Mutations in a nanobody against a bacterial helix-turn-helix protein

The target is a helix-turn-helix domain-containing protein from Streptomycetaceae, possibly a single domain of it. Its site combines an acidic loop, the face of a neighbouring helix and a stretch near the C-terminus. The binder is a 116-residue nanobody. All structures are computed, and every effect comes from comparing modelled interfaces rather than from measurement.

Target sequence: MPRTQQSPAQFVASGDWPDVELAEDAPPEAVVGLAFVLRLRGELAERSWSARELGRQAGVAHTTINRLLAGEVLPDVATIVRLEVALRIDLYPAGLWAELADKGE

Starting nanobody: QVQLVESGGGLVQPRGSLRLSCAASGFIFEIAIMSWYRQAPGKEREMVSTIRPGTGSTNYSDSVKGRFTISRDNAKNTVYLHMNSLKPEDTAVYYCNARFLGRNPWGQGTQVTVSS

Predicted complex (target, then binder):
């Protein structure tokens, strides 16, 4: 697979997405992607919203939302903003860089 | 620095209840598989319960199934073990465990004693 695919789900060591353990060498963006998906799934479950309902609320194609939830792609900045505005929560795991920068412990 | 700090242990009568807490810091809690283990004197440490991130899929050992409930609160970086219908054989040190990115840190343990 091309290295530019940016698919967090490619770095699963065990389990079924998104209930997974990522590989020890998963790149930082895969860790961020997993955290993003976990937050998004939690919020959709809390609201009992489908990907289609979220798509209508955020102005994002539901097929894009389904690919994000499946860990097939990473969200671009515009998509992050639209989803956060529609849901009125933080989806991007701000501060996670600190844990990722300390890798090797 | 990774820390897992258990609390809530103590002395309880048979058929009583107890809630254990594990406060986590220094790692990415929301992507971690969290578990409770226990070790009774002279016995091997054994899995009690596990909770996965995401949908929160849970697993229990047969000896506690139906009596214990694991839960997690990602906002508080805390995992809980609600123990009901306690028996003397549940007496043990209970340990919190996390698994993420190939790492597997442990807490210091909290003692649960069920008196007969």
């Amino acid at each position: 697979m091309p290295r530019t695919q940016q698919s967090p789900a490619q770095f699963v060591a065990s389990g079924d997405w998104p209930d997974v353990e990522l590989a020890e060498d998963a790149p930082p963006e895969a860790v961020v992607g997993l955290a993003f998906v976990l937050r998004l799934r939690g919020e959709l479950a809390e609201r009992s919203w489908s990907a289609r309902e979220l798509g209508r609320q955020a102005g994002v194609a539901h097929t894009t939302i389904n690919r994000l939830l499946a860990g097939e792609v990473l969200p671009d900045v515009a998509t992050i903003v639209r989803l956060e505005v529609a849901l009125r929560i933080d989806l991007y795991p701000a501060g996670l860089w600190a844990e990722l920068a300390d890798k090797g412990e | 620095q990774v820390q897992l700090v258990e609390s809530g242990g103590g002395l309880v009568q048979p058929r009583g209840s107890l809630r254990l807490s594990c406060a986590a810091s220094g790692f990415i809690f929301e992507i971690a598989i969290m578990s409770w283990y226990r070790q009774a004197p002279g016995k091997e440490r054994e899995m009690v319960s596990t909770i996965r991130p995401g949908t929160g899929s849970t697993n229990y050992s047969d000896s506690v199934k139906g009596r214990f409930t694991i839960s997690r609160d990602n906002a508080k970086n805390t995992v809980y073990l609600h123990m009901n219908s306690l028996k003397p054989e549940d007496t043990a040190v209970y340990y919190c465990n996390a698994r993420f990115l190939g790492r597997n840190p442990w807490g210091q343990g909290t003692q649960v004693t069920v008196s007969s």

Numbering is sequential along each chain, not by an antibody scheme. Initially, CDR1 meets target L34, A35, L38, R39, L96 and E99, CDR2 meets target D19 and L38, and CDR3 meets target E21 and V31. Every mutation is in the binder, and each mutant is made from and compared with the incumbent, the best design so far.

S57K changes a CDR2 serine that grazes target D19. It is predicted to roughly preserve affinity, and the incumbent stays. The lysine remains peripheral, forming no salt bridge despite its complementary charge.

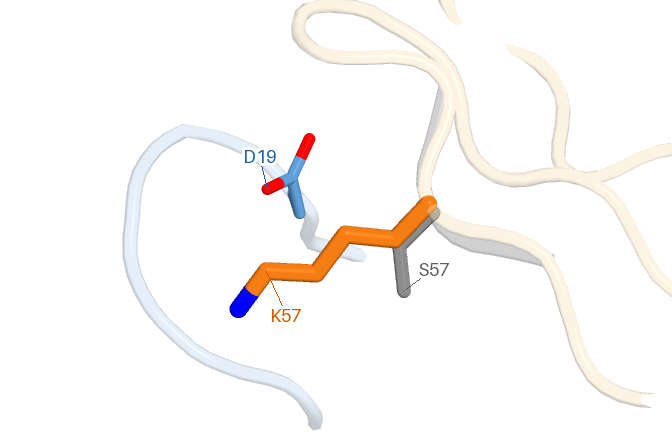
S57K beside target D19, with the old side chain gray, the new one orange and target residues blue. Each close-up shows one of several predicted models, with close polar atoms joined by dashes; some don't hold up in repeat predictions, and the text doesn't count them.

In I33T+R52K+S57K, CDR1's I33 brushes target E21, R52 lies against target D19 and hydrogen-bonds to its backbone, and S57 grazes D19. Predicted engagement intensifies, and this mutant becomes the incumbent. T33 makes no steady contact and K52 loses the hydrogen bond, but binder G54 and G102 gain backbone hydrogen bonds to target D19 and E21, and L101 reaches target L22. Smaller side chains may let the loops settle closer, although neither I33T nor R52K is tested alone.

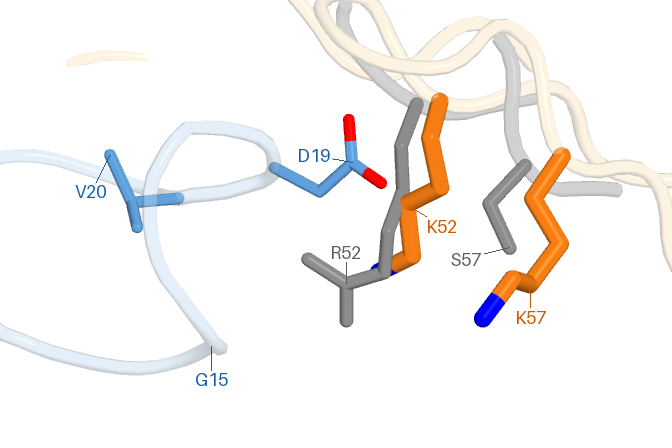
R52K and S57K near target G15, D19 and V20.

E30F replaces a CDR1 glutamate that rests on target A35 and forms a salt bridge with R39. The mutant is expected to lose affinity. The ring lies against target A35, L38 and R39, but apparently cannot make up for the charge pair. Binder I31, L101 and G102 also lose contacts.

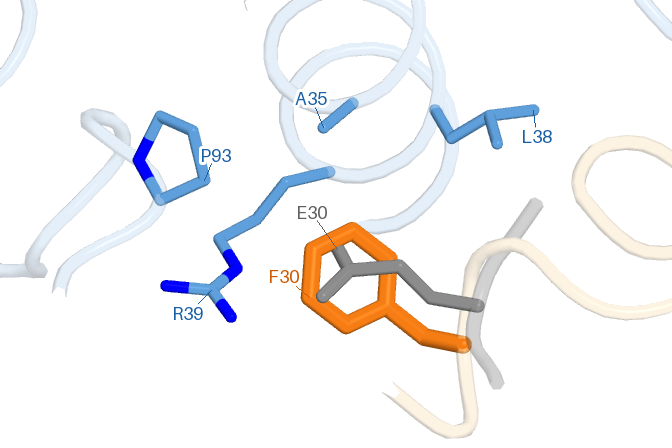
E30F with target A35, L38, R39 and P93.

G102A alters the CDR3 glycine whose backbone hydrogen-bonds to target E21. With it in place, the binder underperforms the incumbent in the model. Alanine touches target E24 but loses the bond, suggesting that even a methyl group disturbs the backbone's approach.

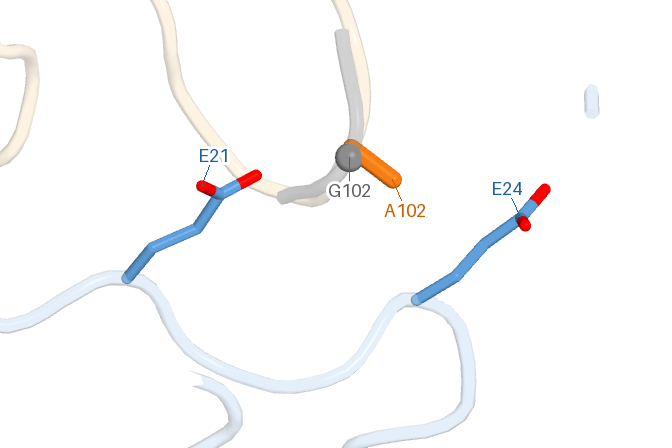
G102A beside target E21 and E24.

Consider G56L+R99F, where G56 skirts target D19 and R99 forms a salt bridge with target E21. Predicted affinity is lowered. L56 finds no steady partner, while F99 still leans on E21 without pairing with its charge, a plausible but unisolated cause.

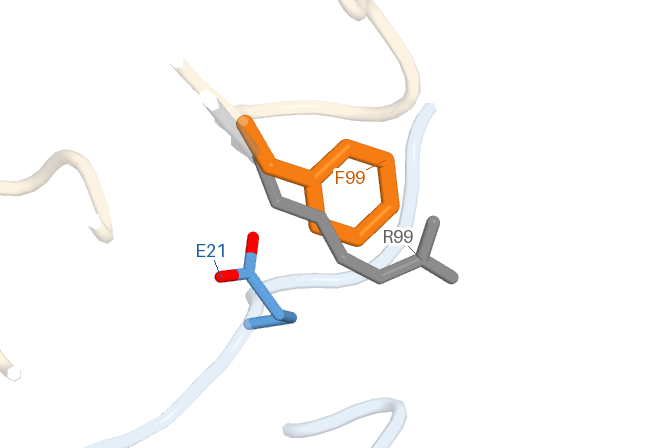
R99F against target E21.

G54W+T55H changes CDR2 residues that both hydrogen-bond to target D19, G54 through its backbone and T55 through backbone and side chain. It is predicted to reduce affinity greatly, and no reliable binding arrangement emerges. Bulky rings probably cannot fit this closely held turn.

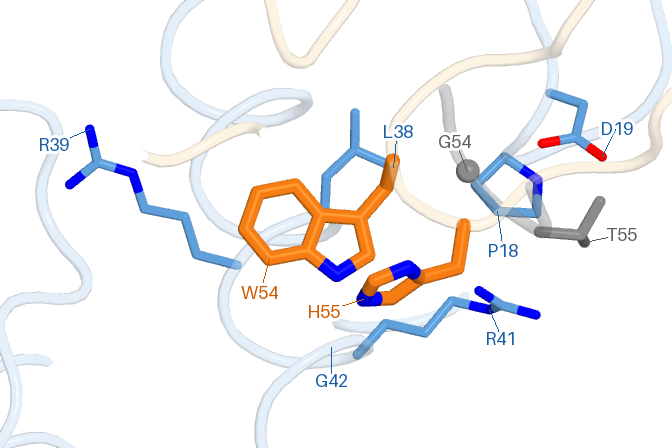
G54W+T55H laid onto the incumbent's pose, near target P18, D19, L38 and R41.

P53L replaces a CDR2 proline lying lightly against target D19 and L38. Modelled engagement wanes sharply, leaving the binder's placement uncertain. Such light contacts hardly explain the loss; proline may instead shape the turn that presents G54 and T55.

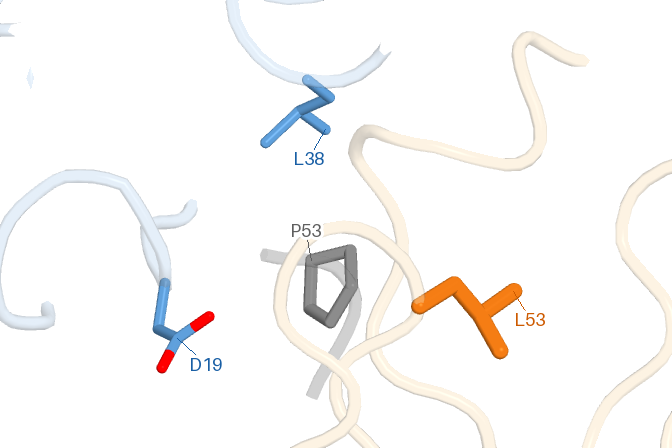
P53L laid onto the incumbent's pose, with target D19 and L38.

In G26S+K52Q, CDR1's G26 is at the fringe of target E99 and K52 rests against target D19. The mutant is expected to gain affinity and becomes the incumbent. Both new residues keep much the same contacts. Binder F27 gains target G95 and T55 gains P18, while I28 loses a backbone hydrogen bond to E99. Position 52 seems not to need a positive charge, but the credit cannot be divided.

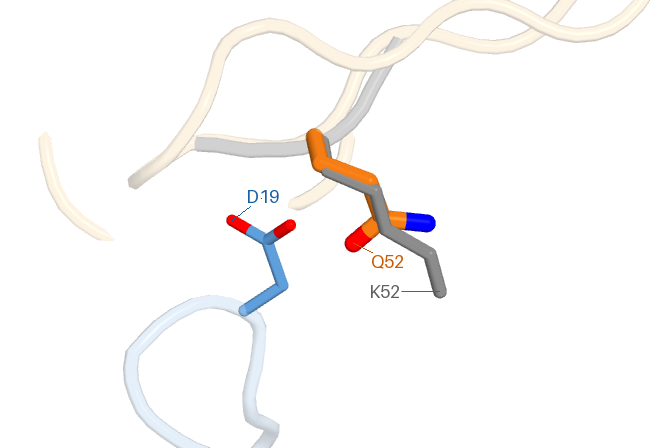
K52Q beside target D19.

G54A+T55N alters the turn that hydrogen-bonds to target D19 and, through T55, touches P18. In the model this binder falls far short of the incumbent, with no dependable docking. Even modest changes may spoil the geometry here, though either could be responsible.

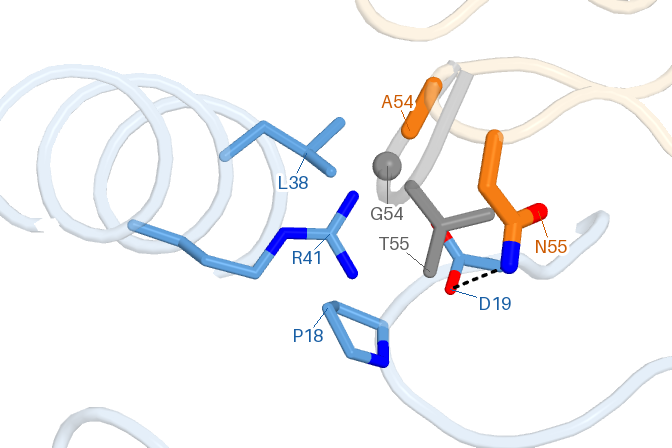
G54A and T55N near target P18, D19, L38 and R41.

Consider E30D+I31F+F100H. E30 pairs with target R39, I31 nestles against target L34, A35 and L38, and CDR3's F100 brushes target E21. Predicted affinity is greatly lowered, and the complex cannot be modelled with confidence. Aspartate may be too short for the salt bridge, or phenylalanine too large for the helix face.

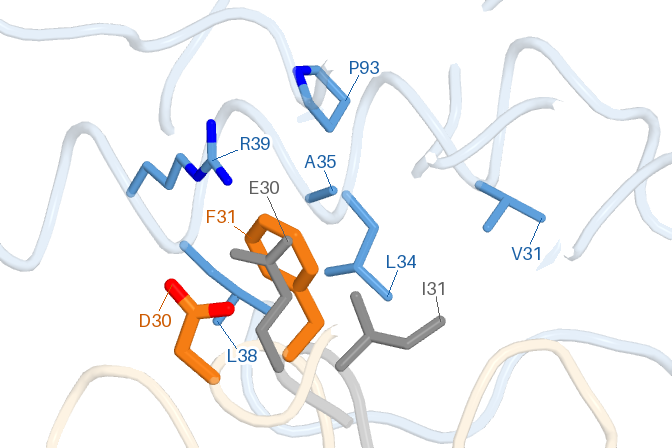
E30D and I31F with target L34, A35, L38 and R39.

Q52R+L101N changes Q52, which lies against target D19, and L101, which covers target L22 and V31. It is predicted to reduce affinity severely. R52 keeps the D19 contact, but N101 only skims its surroundings, and binder I28, G54 and T55 lose contacts. A polar amide probably suits this hydrophobic patch poorly, although restoring arginine may also cost something.

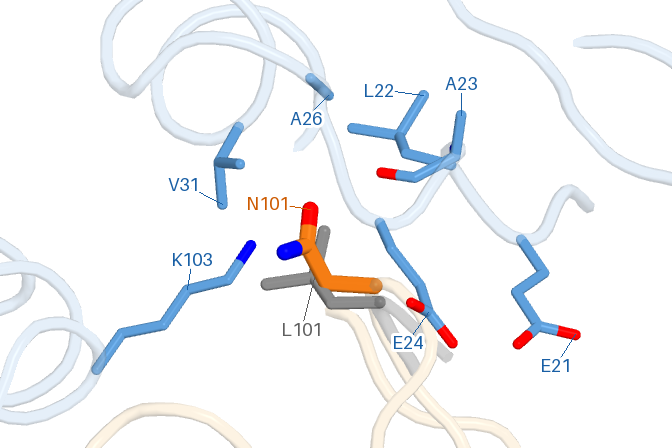
L101N among target E21, L22, E24 and V31.

F100I+G102K+R103Y alters CDR3, where F100 brushes target E21, G102 hydrogen-bonds to it, and R103 lightly meets target E21 and K103. Computed engagement drops steeply, with no trustworthy placement. Losing the glycine is a reasonable suspect, given G102A, but is not isolated here.

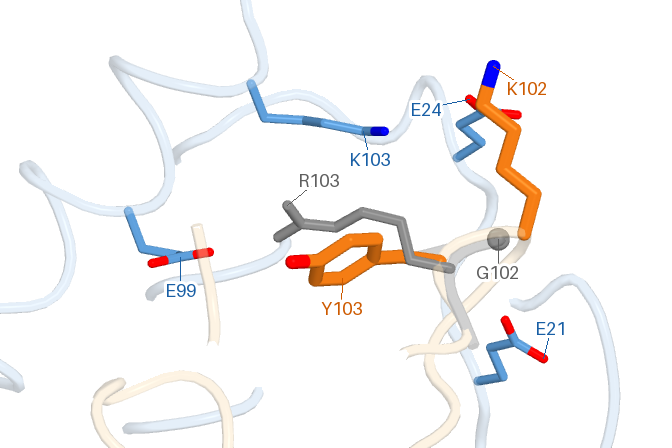
G102K and R103Y laid onto the incumbent's pose, near target E21, E24, E99 and K103.

In I28N+G56K, CDR1's I28 rests on target L96 and G56 skirts target D19. The mutant is expected to lose much affinity. N28 still meets L96, K56 has no steady partner, and binder F27 and L101 lose target G95 and L22. Asparagine is probably a poorer match for leucine than isoleucine is.

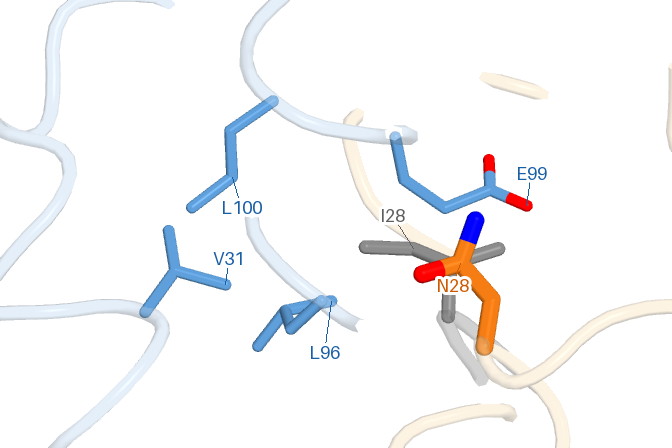
I28N with target V31, L96, E99 and L100.

S26L replaces the serine at the edge of target E99. The resulting binder underperforms the incumbent in prediction. Leucine finds no lasting contact, and although binder F27 gains target A98 and E99, P53 loses L38. An unpartnered hydrophobic group may unsettle the fit.

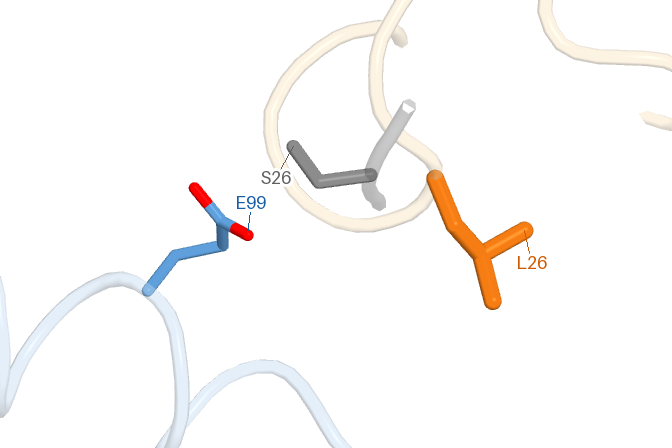
S26L near target E99.

Consider F27S+T55E+L101R. F27 lies on target G95 and L96, T55 holds target P18 and D19, and L101 covers target L22 and V31. Predicted affinity is much lowered. S27 makes only glancing contact, E55 keeps just the backbone bond to D19, and R101 turns to target L100 and the backbone of A26. New hydrogen bonds from binder T33 and Q52 do not compensate, perhaps because hydrophobic contact is lost and an acid now faces D19.

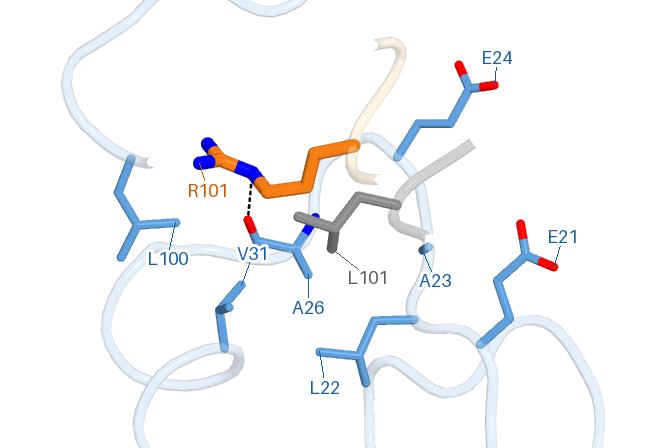
L101R with target L22, A26, V31 and L100.

F27P by itself replaces the ring lying on target G95 and L96. It is predicted to enhance affinity and becomes the incumbent. Proline only grazes target A94, G95 and L96, so its contacts do not explain the gain. It may favor a useful CDR1 shape, or simply remove awkward bulk.

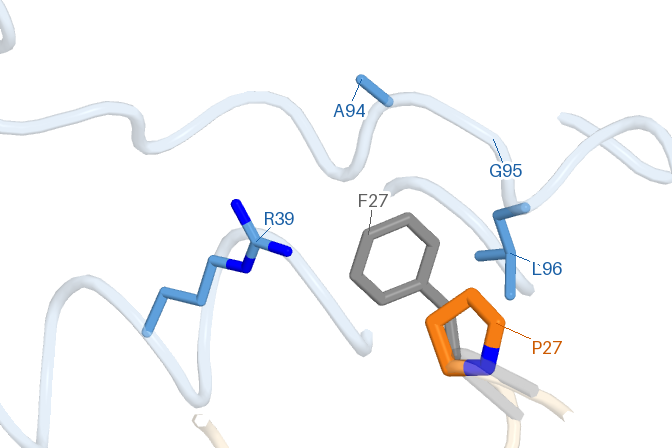
F27P near target R39, A94, G95 and L96.

In S26Y+T55A+L101T, S26 borders target E99, T55 holds target P18 and D19, and L101 covers target L22 and V31 while its backbone bonds to E21. Modelled engagement weakens greatly. Y26 gains a hydrogen bond to target R39, but A55 loses the side-chain bond to D19 and T101 retains only V31. Trimming both side chains probably outweighs the addition.

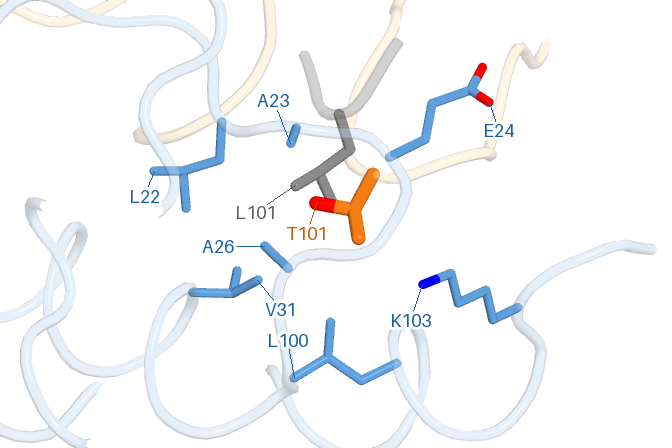
L101T with target L22, A26, V31 and L100.

P27G+G56K changes residues in light contact, P27 with target A94, G95 and L96, and G56 with target D19. The mutant is expected to keep about the same affinity, and the incumbent stays. G27 grazes L96 and K56 grazes D19. Proline's rigidity thus seems dispensable, and the tolerance of K56 points to I28N as the likelier cause of the loss in I28N+G56K.

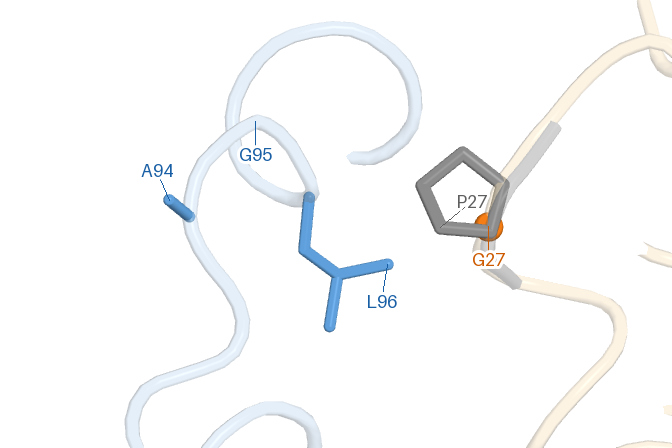
P27G near target A94, G95 and L96.

S26Y+I28N+E30W alters CDR1, where S26 borders target E99, I28 rests on target L96 and E99, and E30 pairs with target R39. This binder falls well below the incumbent in the model, and its pose shifts. Y26 has no steady partner and N28 keeps only L96. W30 lies against target L38, R39 and P93 and bonds to the backbone of A35, but the salt bridge is gone, and binder I31, T55 and L101 lose contacts. As with E30F, aromatic bulk seems a poor substitute for charge.

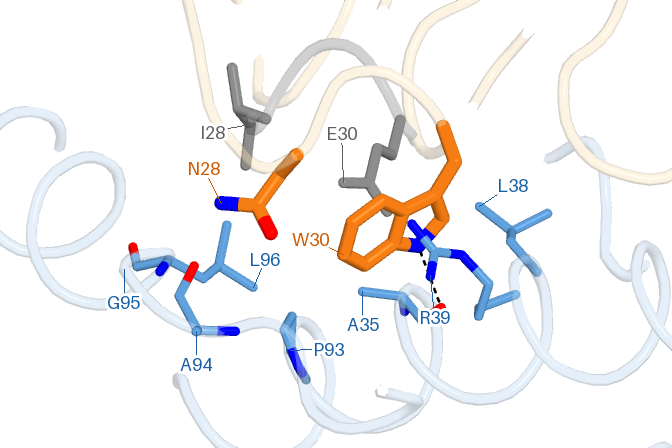
E30W and I28N with target A35, L38, R39, P93 and L96.

The best design overall carries G26S+F27P+I33T+R52Q+S57K. Its interface is modelled with confidence, and it is predicted to bind far better than the start.

Final nanobody: QVQLVESGGGLVQPRGSLRLSCAASSPIFEIATMSWYRQAPGKEREMVSTIQPGTGKTNYSDSVKGRFTISRDNAKNTVYLHMNSLKPEDTAVYYCNARFLGRNPWGQGTQVTVSS

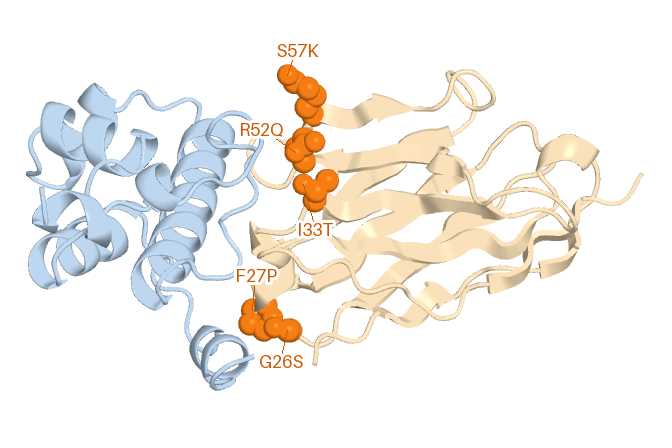
The final complex, with the target pale blue, the binder pale orange and side chains that differ from the start as orange spheres.

For this target, the predictions favor a CDR2 turn of P53, G54 and T55, with a small hydroxyl side chain and backbone hydrogen bonds to target D19. In CDR3 they favor L101 over target L22 and V31, with glycine at 102 letting the backbone reach target E21. In CDR1 they favor aliphatic I28 against target L96, I31 against target L34 and A35, and a glutamate at 30 for target R39. Binder R99 lies against target E21 in the final model, while R103 pairs with target E99 and framework V2 touches it. Only P53, G102 and E30 among these are tested singly, so the other preferences are less certain.

Around this core, the predictions favor small residues at 26 and 27 and accept threonine at 33, glutamine at 52 and lysine at 57. They disfavor enlarging residues 53 to 55 or 102, placing polar side chains at 28 or 101, and trading the charge at 30 for an aromatic ring.